Side-chain substitutions in a minibinder against peptide deformylase

The starting design was a 71-residue minibinder that laid a four-stranded sheet against bacterial peptide deformylase, the enzyme that removes the formyl group from new proteins.

Target sequence: MALLPILAAPHPVLKKKAREVRDDEFGPDLAKHFEDMAETMYAAPGVGLAAPQVNDPRQILVADPGFEGEDGDDNKGDQLVYMANPVIVSRSKETITWSEACLSVPDYSQDIRRAREIVVRFQDAEGTVFENTYTDFPAVVIQHEMDHLKGITLLERSSRFKRNRYMQRQKKKEMNAAKGKPRRR

Starting binder sequence: SRREVLRKVRREIEELEREYGVDIRLLSFRRYDDRYIALLHVRDPDGRQMFLFLIYDENTNEFRLRFFAAI

Predicted complex (target, then binder):
């Protein structure tokens, strides 16, 4: 398994819509890529990762929004899911708002309103179709990752003022890191 | 073991709740290499909330916090 470089805003790939995984792309190579993405997610650490974050233009995400249950109730959490071509086929009217953070927007958080419950249709690495219901935290994680597949980061969901303030902070950090380097003539 | 570390994590969570006057939910708990990584949702009395990681290192038996936990 290999660790993949994670792209950070304002990298332009993060703003592009991902393309579908084609029928001829399912199989062992895709399965390996899912495994590399999961390893990258765990090492970071994070609980979700979308392919655009690792410079892959496809509609792919991995998430492990697991919840440690009590002894004898292990059916909650610790379930890594791989999704190709995910589509939300149903959303609850009820919403939940949490302060989300993202591997591609370091040192940043934003209150984001999400559907509390979603039904998602998706494919695994072999192209087998599933349809699952997710609620609460797992639903939030999956919706967060699906935003990346639409070219949407937390910055796009933030006010212009908050986004500009963040971008100025990051620019200042880059300038401070480069302090003292000779200028070319 | 996972069970032993989880008990330590829950004890540490209780201590954090007491020290900072916050409510903490454990949302995820997994092992990676020699570390256990717990995702916590924290809410203060003012209703402010955040995600953070509580990380337990098996080699040092130490906890550390990582803010802005990515989801």
């Amino acid at each position: 398994m290999a660790l993949l470089p994670i792209l950070a805003a304002p990298h332009p790939v993060l703003k592009k819509k991902a393309r579908e995984v084609r029928d001829d792309e399912f199989g062992p190579d895709l399965a390996k890529h899912f495994e590399d993405m999961a390893e990258t997610m765990y090492a970071a650490p994070g609980v979700g990762l979308a392919a655009p974050q690792v410079n892959d233009p496809r509609q792919i995400l991995v998430a492990d929004p697991g919840f440690e249950g009590e002894d004898g109730d292990d059916n909650k959490g610790d379930q890594l899911v791989y999704m190709a071509n995910p589509v939300i086929v149903s959303r609850s009217k009820e919403t939940i708002t949490w302060s989300e953070a993202c591997l591609s927007v370091p040192d940043y958080s934003q209150d984001i309103r999400r559907a509390r419950e979603i039904v998602v249709r998706f494919q695994d690495a072999e192209g087998t179709v599933f349809e699952n219901t997710y609620t609460d935290f797992p639903a939030v994680v999956i919706q967060h990752e699906m935003d990346h597949l639409k070219g949407i980061t937390l910055l796009e969901r933030s006010s212009r003022f908050k986004r500009n303030r963040y971008m100025q902070r990051q620019k200042k950090k880059e300038m401070n890191a480069a302090k003292g380097k000779p200028r070319r003539r | 073991s996972r069970r032993e570390v989880l008990r330590k994590v829950r004890r540490e969570i209780e201590e954090l709740e007491r020290e900072y006057g916050v409510d903490i939910r454990l949302l995820s708990f997994r092992r990676y290499d020699d570390r256990y990584i717990a995702l916590l949702h924290v809410r203060d009395p003012d209703g402010r909330q955040m995600f953070l990681f509580l990380i337990y290192d098996e080699n040092t038996n130490e906890f550390r916090l990582r803010f802005f936990a990515a989801i």

The binder's Leu27 and Phe51 rested on target Trp98 and Phe137, while its Ile37 and Phe53 met target Pro45. At the binder's tail, Ala70 and Ile71 formed backbone hydrogen bonds with target Val47 and Ala101, respectively. Arginines on its helix paired with an acidic target loop.

All structures and outcomes here were computed, and none was tested by experiment. Each mutant was built from the best binder so far, called the template, and compared with it.

The first mutant combined I37S, A70K and I71V, and predicted affinity decreased. Binder Ile71 had packed against target Val47, Glu100 and Phe137, whereas the shorter valine only grazed Ala101 and His144. Lys70 reached target His144, and Ser37 stayed on Pro45. The binder shifted and both backbone hydrogen bonds of the tail disappeared, so a loosened tail was a plausible cause.

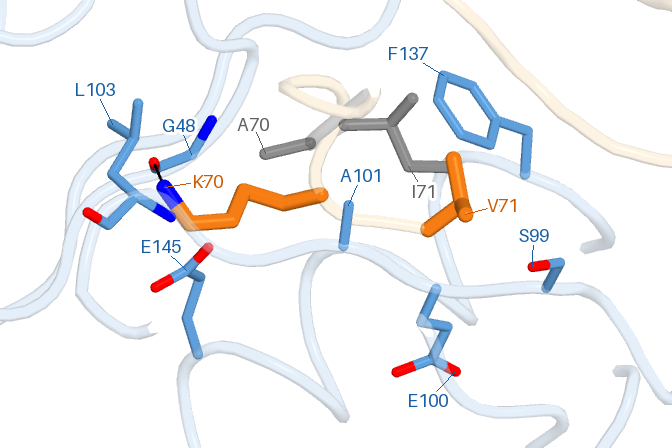
I71V and A70K near target Glu100, Ala101, Leu103 and Phe137, with the old binder overlaid on the new pose, old side chains gray, new ones orange and target residues blue. These views use one predicted model apiece and draw its polar contacts as dashes; a bond that most other predictions lack is treated as absent in the text.

Q49F with F68L was predicted to be severely damaging. Binder Gln49 had packed on target Trp98 and hydrogen-bonded to the Thr97 backbone, and phenylalanine kept neither interaction. At binder position 68, a ring spanning target Asp107, Tyr108 and Ser109 gave way to a leucine that met only Asp107. Either loss could have mattered.

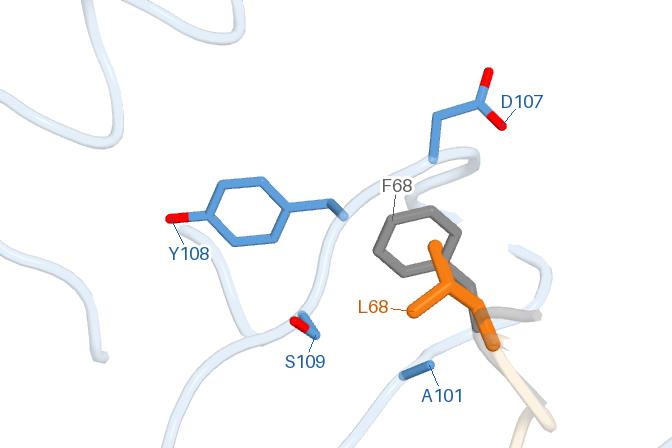
F68L beside target Asp107, Tyr108 and Ser109.

Predicted affinity fell sharply with L27E and I37R. Binder Glu27 stayed on target Phe137 but lost Trp98, and a carboxylate was probably a poor partner for this aromatic surface. Binder Arg37 kept the contact with target Pro45 and added a hydrogen bond to the Tyr42 backbone, which did not rescue the mutant.

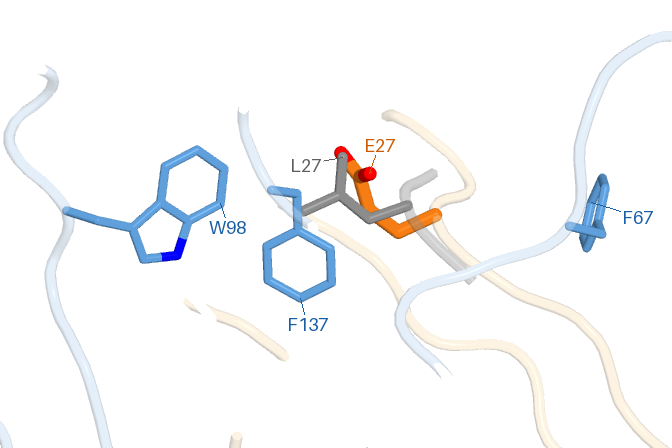
L27E with target Phe67, Trp98 and Phe137.

The combination S28Q, R30M and H41Y was predicted to be highly damaging. The hydrogen bond from binder position 28 moved from the backbone of target Gly66 to that of Asp64. Met30 packed on target Tyr42 and Lys76 but could not replace the arginine's bond to the Gly46 backbone. Tyr41, like the histidine, lay on target Trp98. The whole binder also moved, making the blame hard to assign.

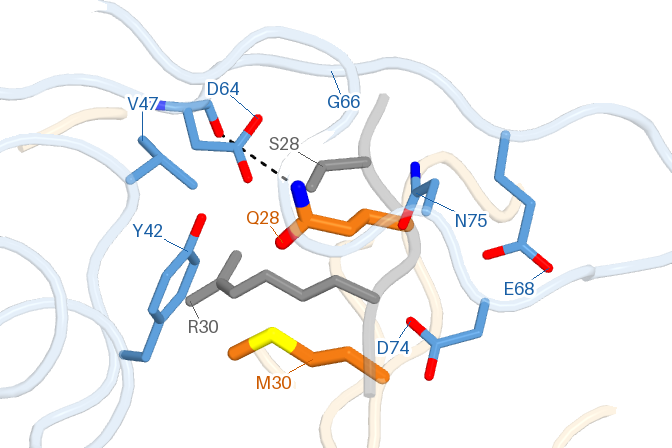
R30M and S28Q among target Tyr42, Asp64, Gly66 and Asn75.

With R25K and F51P, predicted affinity increased, and this mutant became the template. Neither arginine nor lysine at binder position 25 touched the target steadily. Pro51 kept the phenylalanine's contacts with target Trp98 and Phe137 but left Ser99. In the shifted pose, binder Gln49 formed a backbone hydrogen bond with that serine, and Ile71 reached target Val141, although Leu27 lost Trp98 and Leu39 lost Phe137. The compact proline may have let the strand settle closer, but it was never tested alone.

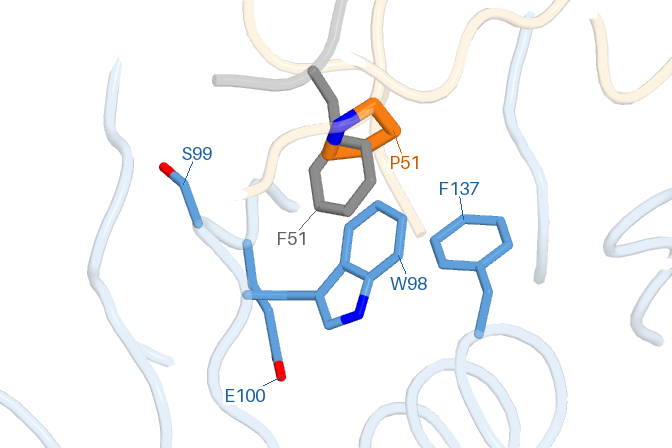
F51P beside target Trp98, Ser99 and Phe137.

R30E, H41Q and A69H together brought a large decrease in predicted affinity. In the template, binder Arg30 hydrogen-bonded to target Tyr42 and formed a salt bridge with Asp64, His41 lay on Trp98, and Ala69 brushed Ala101. A glutamate facing Asp64 might have been repelled, but the mutant had no reliable placement from which to judge.

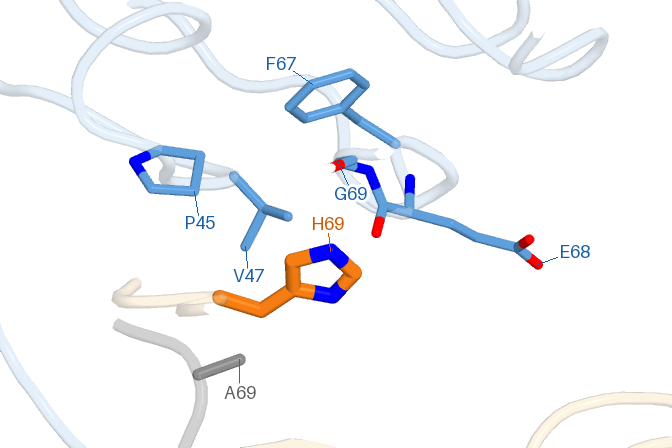
A69H with target Pro45, Val47, Phe67 and Glu68.

A mutant carrying R10L, R30K and F53W was predicted to be strongly damaging. Binder Lys30 still packed on target Tyr42 but, despite its charge, lost both that hydrogen bond and the Asp64 salt bridge. Trp53 retained target Pro45 and Gly46 without Val47, and Leu10 gave up a faint contact with the acidic loop. The binder shifted, breaking the backbone bond between its Leu27 and target Phe67. Even conservative substitutions seemed able to disturb the fit.

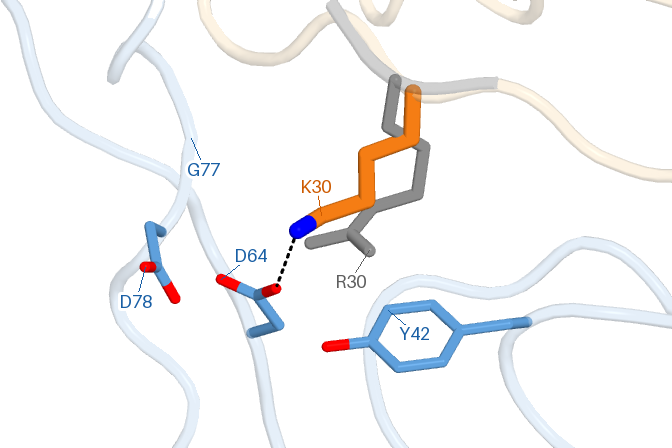
R30K near target Tyr42, Asp64 and Asp78.

Predicted affinity dropped steeply for R2Q, R48E and A69Q. Binder Arg48 had formed a salt bridge with target Asp111, so charge reversal was a likely liability. Arg2 and Ala69 had only skimmed target Asn75 and Ala101, respectively. No dependable pose emerged to show the new contacts.

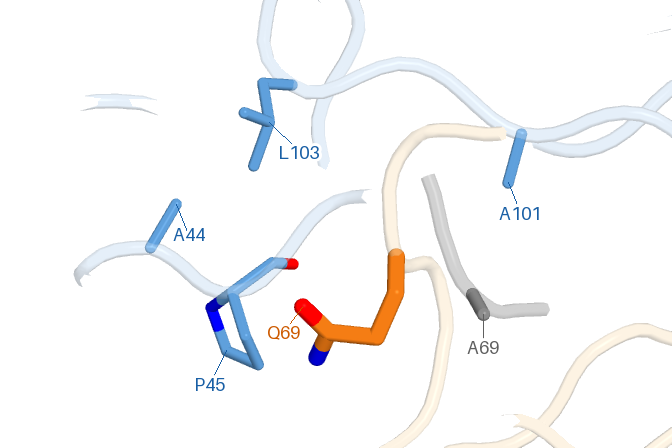
A69Q near target Ala44, Pro45, Ala101 and Leu103.

The set R10N, L27I and I37R was predicted to be very damaging. Binder Leu27 had joined backbones with target Phe67 and packed on Phe137, Ile37 had covered Pro45, and Arg10 had lain at the margin. This mutant could not be placed with confidence, leaving the cause unclear, although I37R had now appeared in two unfavorable combinations.

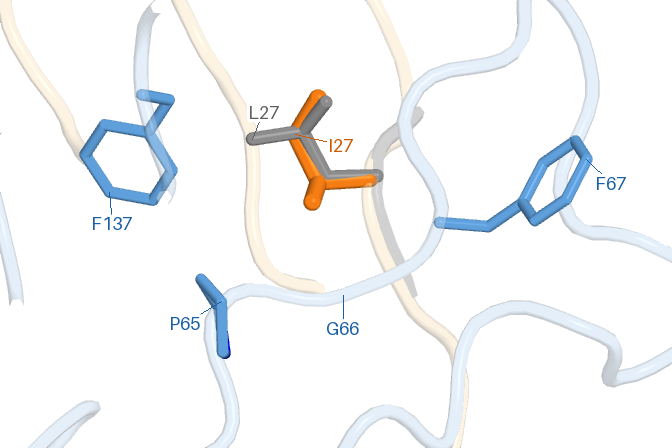
L27I, overlaid on the template's pose, near target Gly66, Phe67 and Phe137.

R2E, Y32V and Q49L lowered predicted affinity greatly. Binder Leu49 packed on target Ile96 and Trp98, but the backbone hydrogen bond to Ser99 was gone. Since leucine has the same backbone groups as glutamine, the strand had presumably moved. Val32 lost the tyrosine's hydrogen bond and packing with target Glu39 and barely reached Tyr42 and Ala43. Glu2 made no lasting contact.

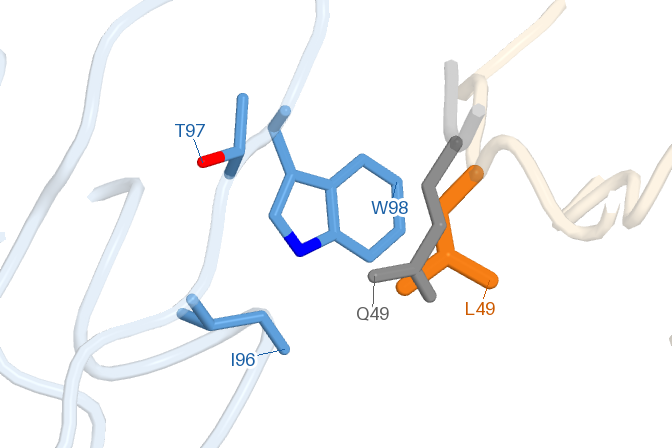
Q49L beside target Ile96, Thr97 and Trp98.

The pair L27M and I71M was predicted to be damaging. Binder Met71 kept the isoleucine's contacts, added target Val140 and gained a hydrogen bond from its backbone to His144. Met27, however, lay against target Glu68, having lost Phe137 and the backbone bond to Phe67. That loss may have outweighed the added contacts at the tail.

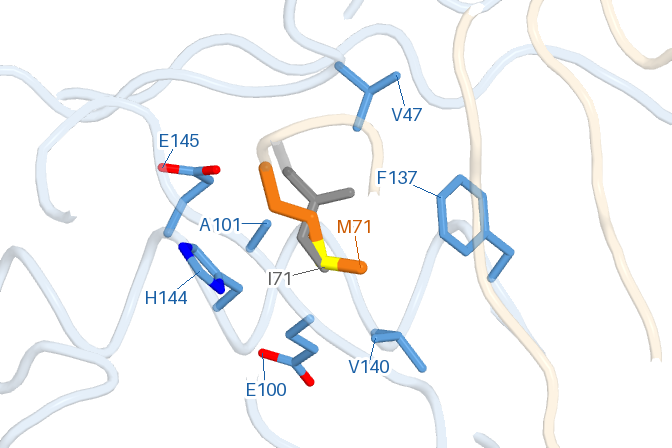
I71M among target Val47, Glu100, Phe137, Val140 and His144.

Predicted affinity decreased drastically with R2I and F29P. Both original binder residues had only brushed target Asn75, so their contacts explained little, and the mutant had no trustworthy pose. Proline lacks a backbone NH and might have disrupted the binder's sheet at this position.

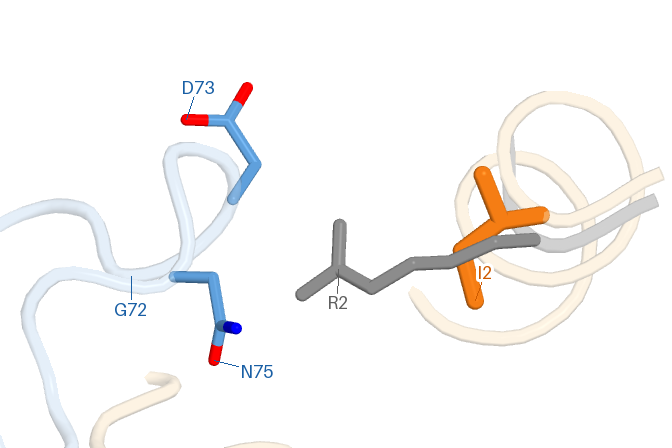
R2I, overlaid on the template's pose, near target Gly72, Asp73 and Asn75.

L6E and F68Y were predicted to be tolerated, with essentially no change, and were not carried forward. Binder position 6 had no steady target contact before or after. Phe68 had packed on target Ser99 and Ser109, while tyrosine covered Asp107, Tyr108 and Ser109. Set beside the earlier leucine, this suggested that a broad ring suited the site.

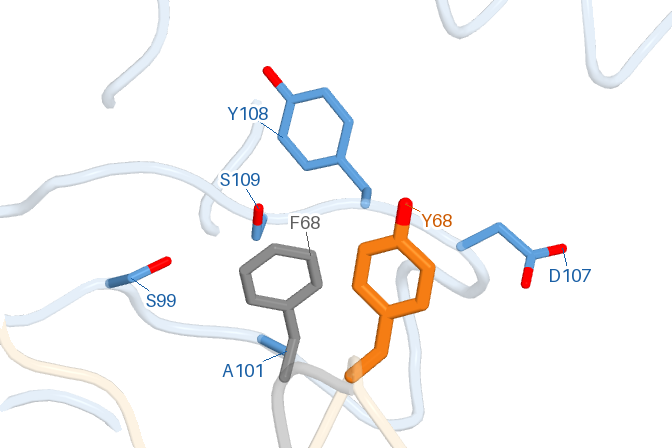
F68Y with target Ser99, Asp107, Tyr108 and Ser109.

S28L, R30Y and Y32V were predicted to be advantageous together, and this mutant became the template. Where binder Ser28 had hardly reached the target, leucine packed on Asp64, Gly66 and Asn75. Tyr30 gave up the Asp64 salt bridge but packed on target Tyr42 and Lys76 and hydrogen-bonded to the Tyr42 backbone. Val32 retained only target Ala43, while binder Arg2 gained a hold on Gly72, Asp73 and Asp74. Position 30 therefore did not require a charge, and may instead have favored packing combined with a hydrogen bond, which methionine and lysine had not supplied. Y32V had also appeared in an unfavorable mutant, so its own effect remained uncertain.

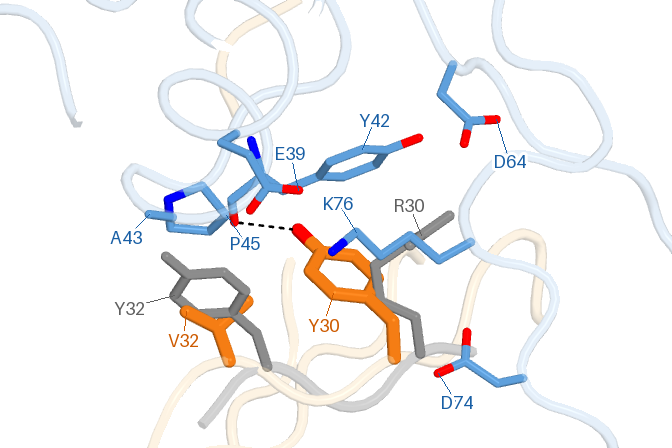
R30Y and Y32V near target Glu39, Tyr42, Ala43 and Lys76.

R31E with Q49L caused a large fall in predicted affinity. Binder Arg31 had no steady target contact, whereas Gln49 had packed on target Trp98 and paired with the Ser99 backbone. No reliable pose was found. Every mutant replacing Gln49 had fared badly, which cast suspicion on that position, though each carried other substitutions.

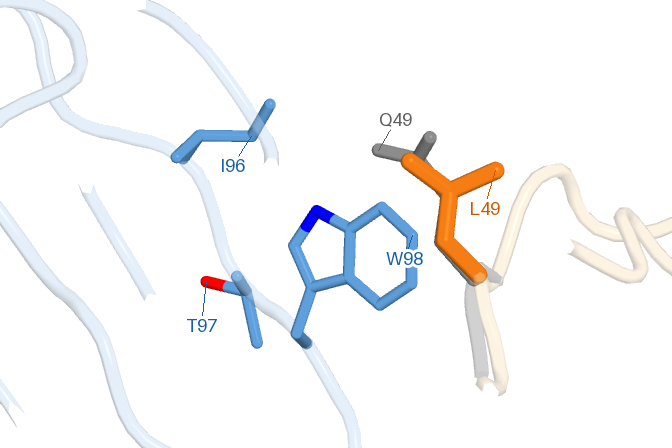
Q49L, overlaid on the template's pose, beside target Ile96, Thr97 and Trp98.

The best design overall carried R25K, S28L, R30Y, Y32V and F51P. Its predicted affinity was far above that of the start, and its interface was modelled with confidence. In it, binder Lys25 formed a salt bridge with target Glu68.

Final binder sequence: SRREVLRKVRREIEELEREYGVDIKLLLFYRVDDRYIALLHVRDPDGRQMPLFLIYDENTNEFRLRFFAAI

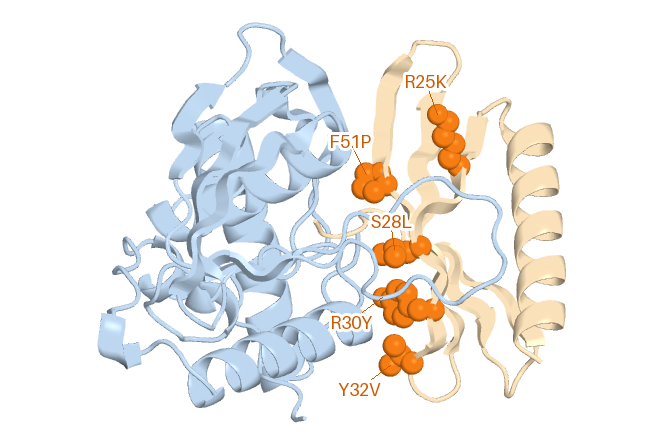
The final complex, with the target pale blue, the binder pale orange and side chains that differ from the start as orange spheres.

Taken together, the predictions favored nonpolar packing framed by backbone hydrogen bonds, though grouped substitutions made each preference tentative. Target Trp98 and Phe137 were best served by the binder's Leu27, His41, Gln49 and compact Pro51, with Leu27 and Gln49 also pairing with target backbone. The target's Pro45 and Val47 suited hydrophobic Ile37, Leu39 and Phe53. At the binder's tail, the predictions favored an aromatic ring at 68, a small Ala70 and a hydrophobic residue as large as isoleucine at 71. Nearer target Tyr42 and Asp64, they favored Leu28 alongside a Tyr30 that both packed and hydrogen-bonded, and the target's acidic edges suited basic residues at binder positions 2, 25 and 48.

The predictions disfavored mutants with acids at binder positions 27, 30 or 48, arginine at 37, hydrophobic replacements for Gln49, larger residues at 69 or proline at 29. Added contacts generally did not compensate when a backbone hydrogen bond to the target was lost.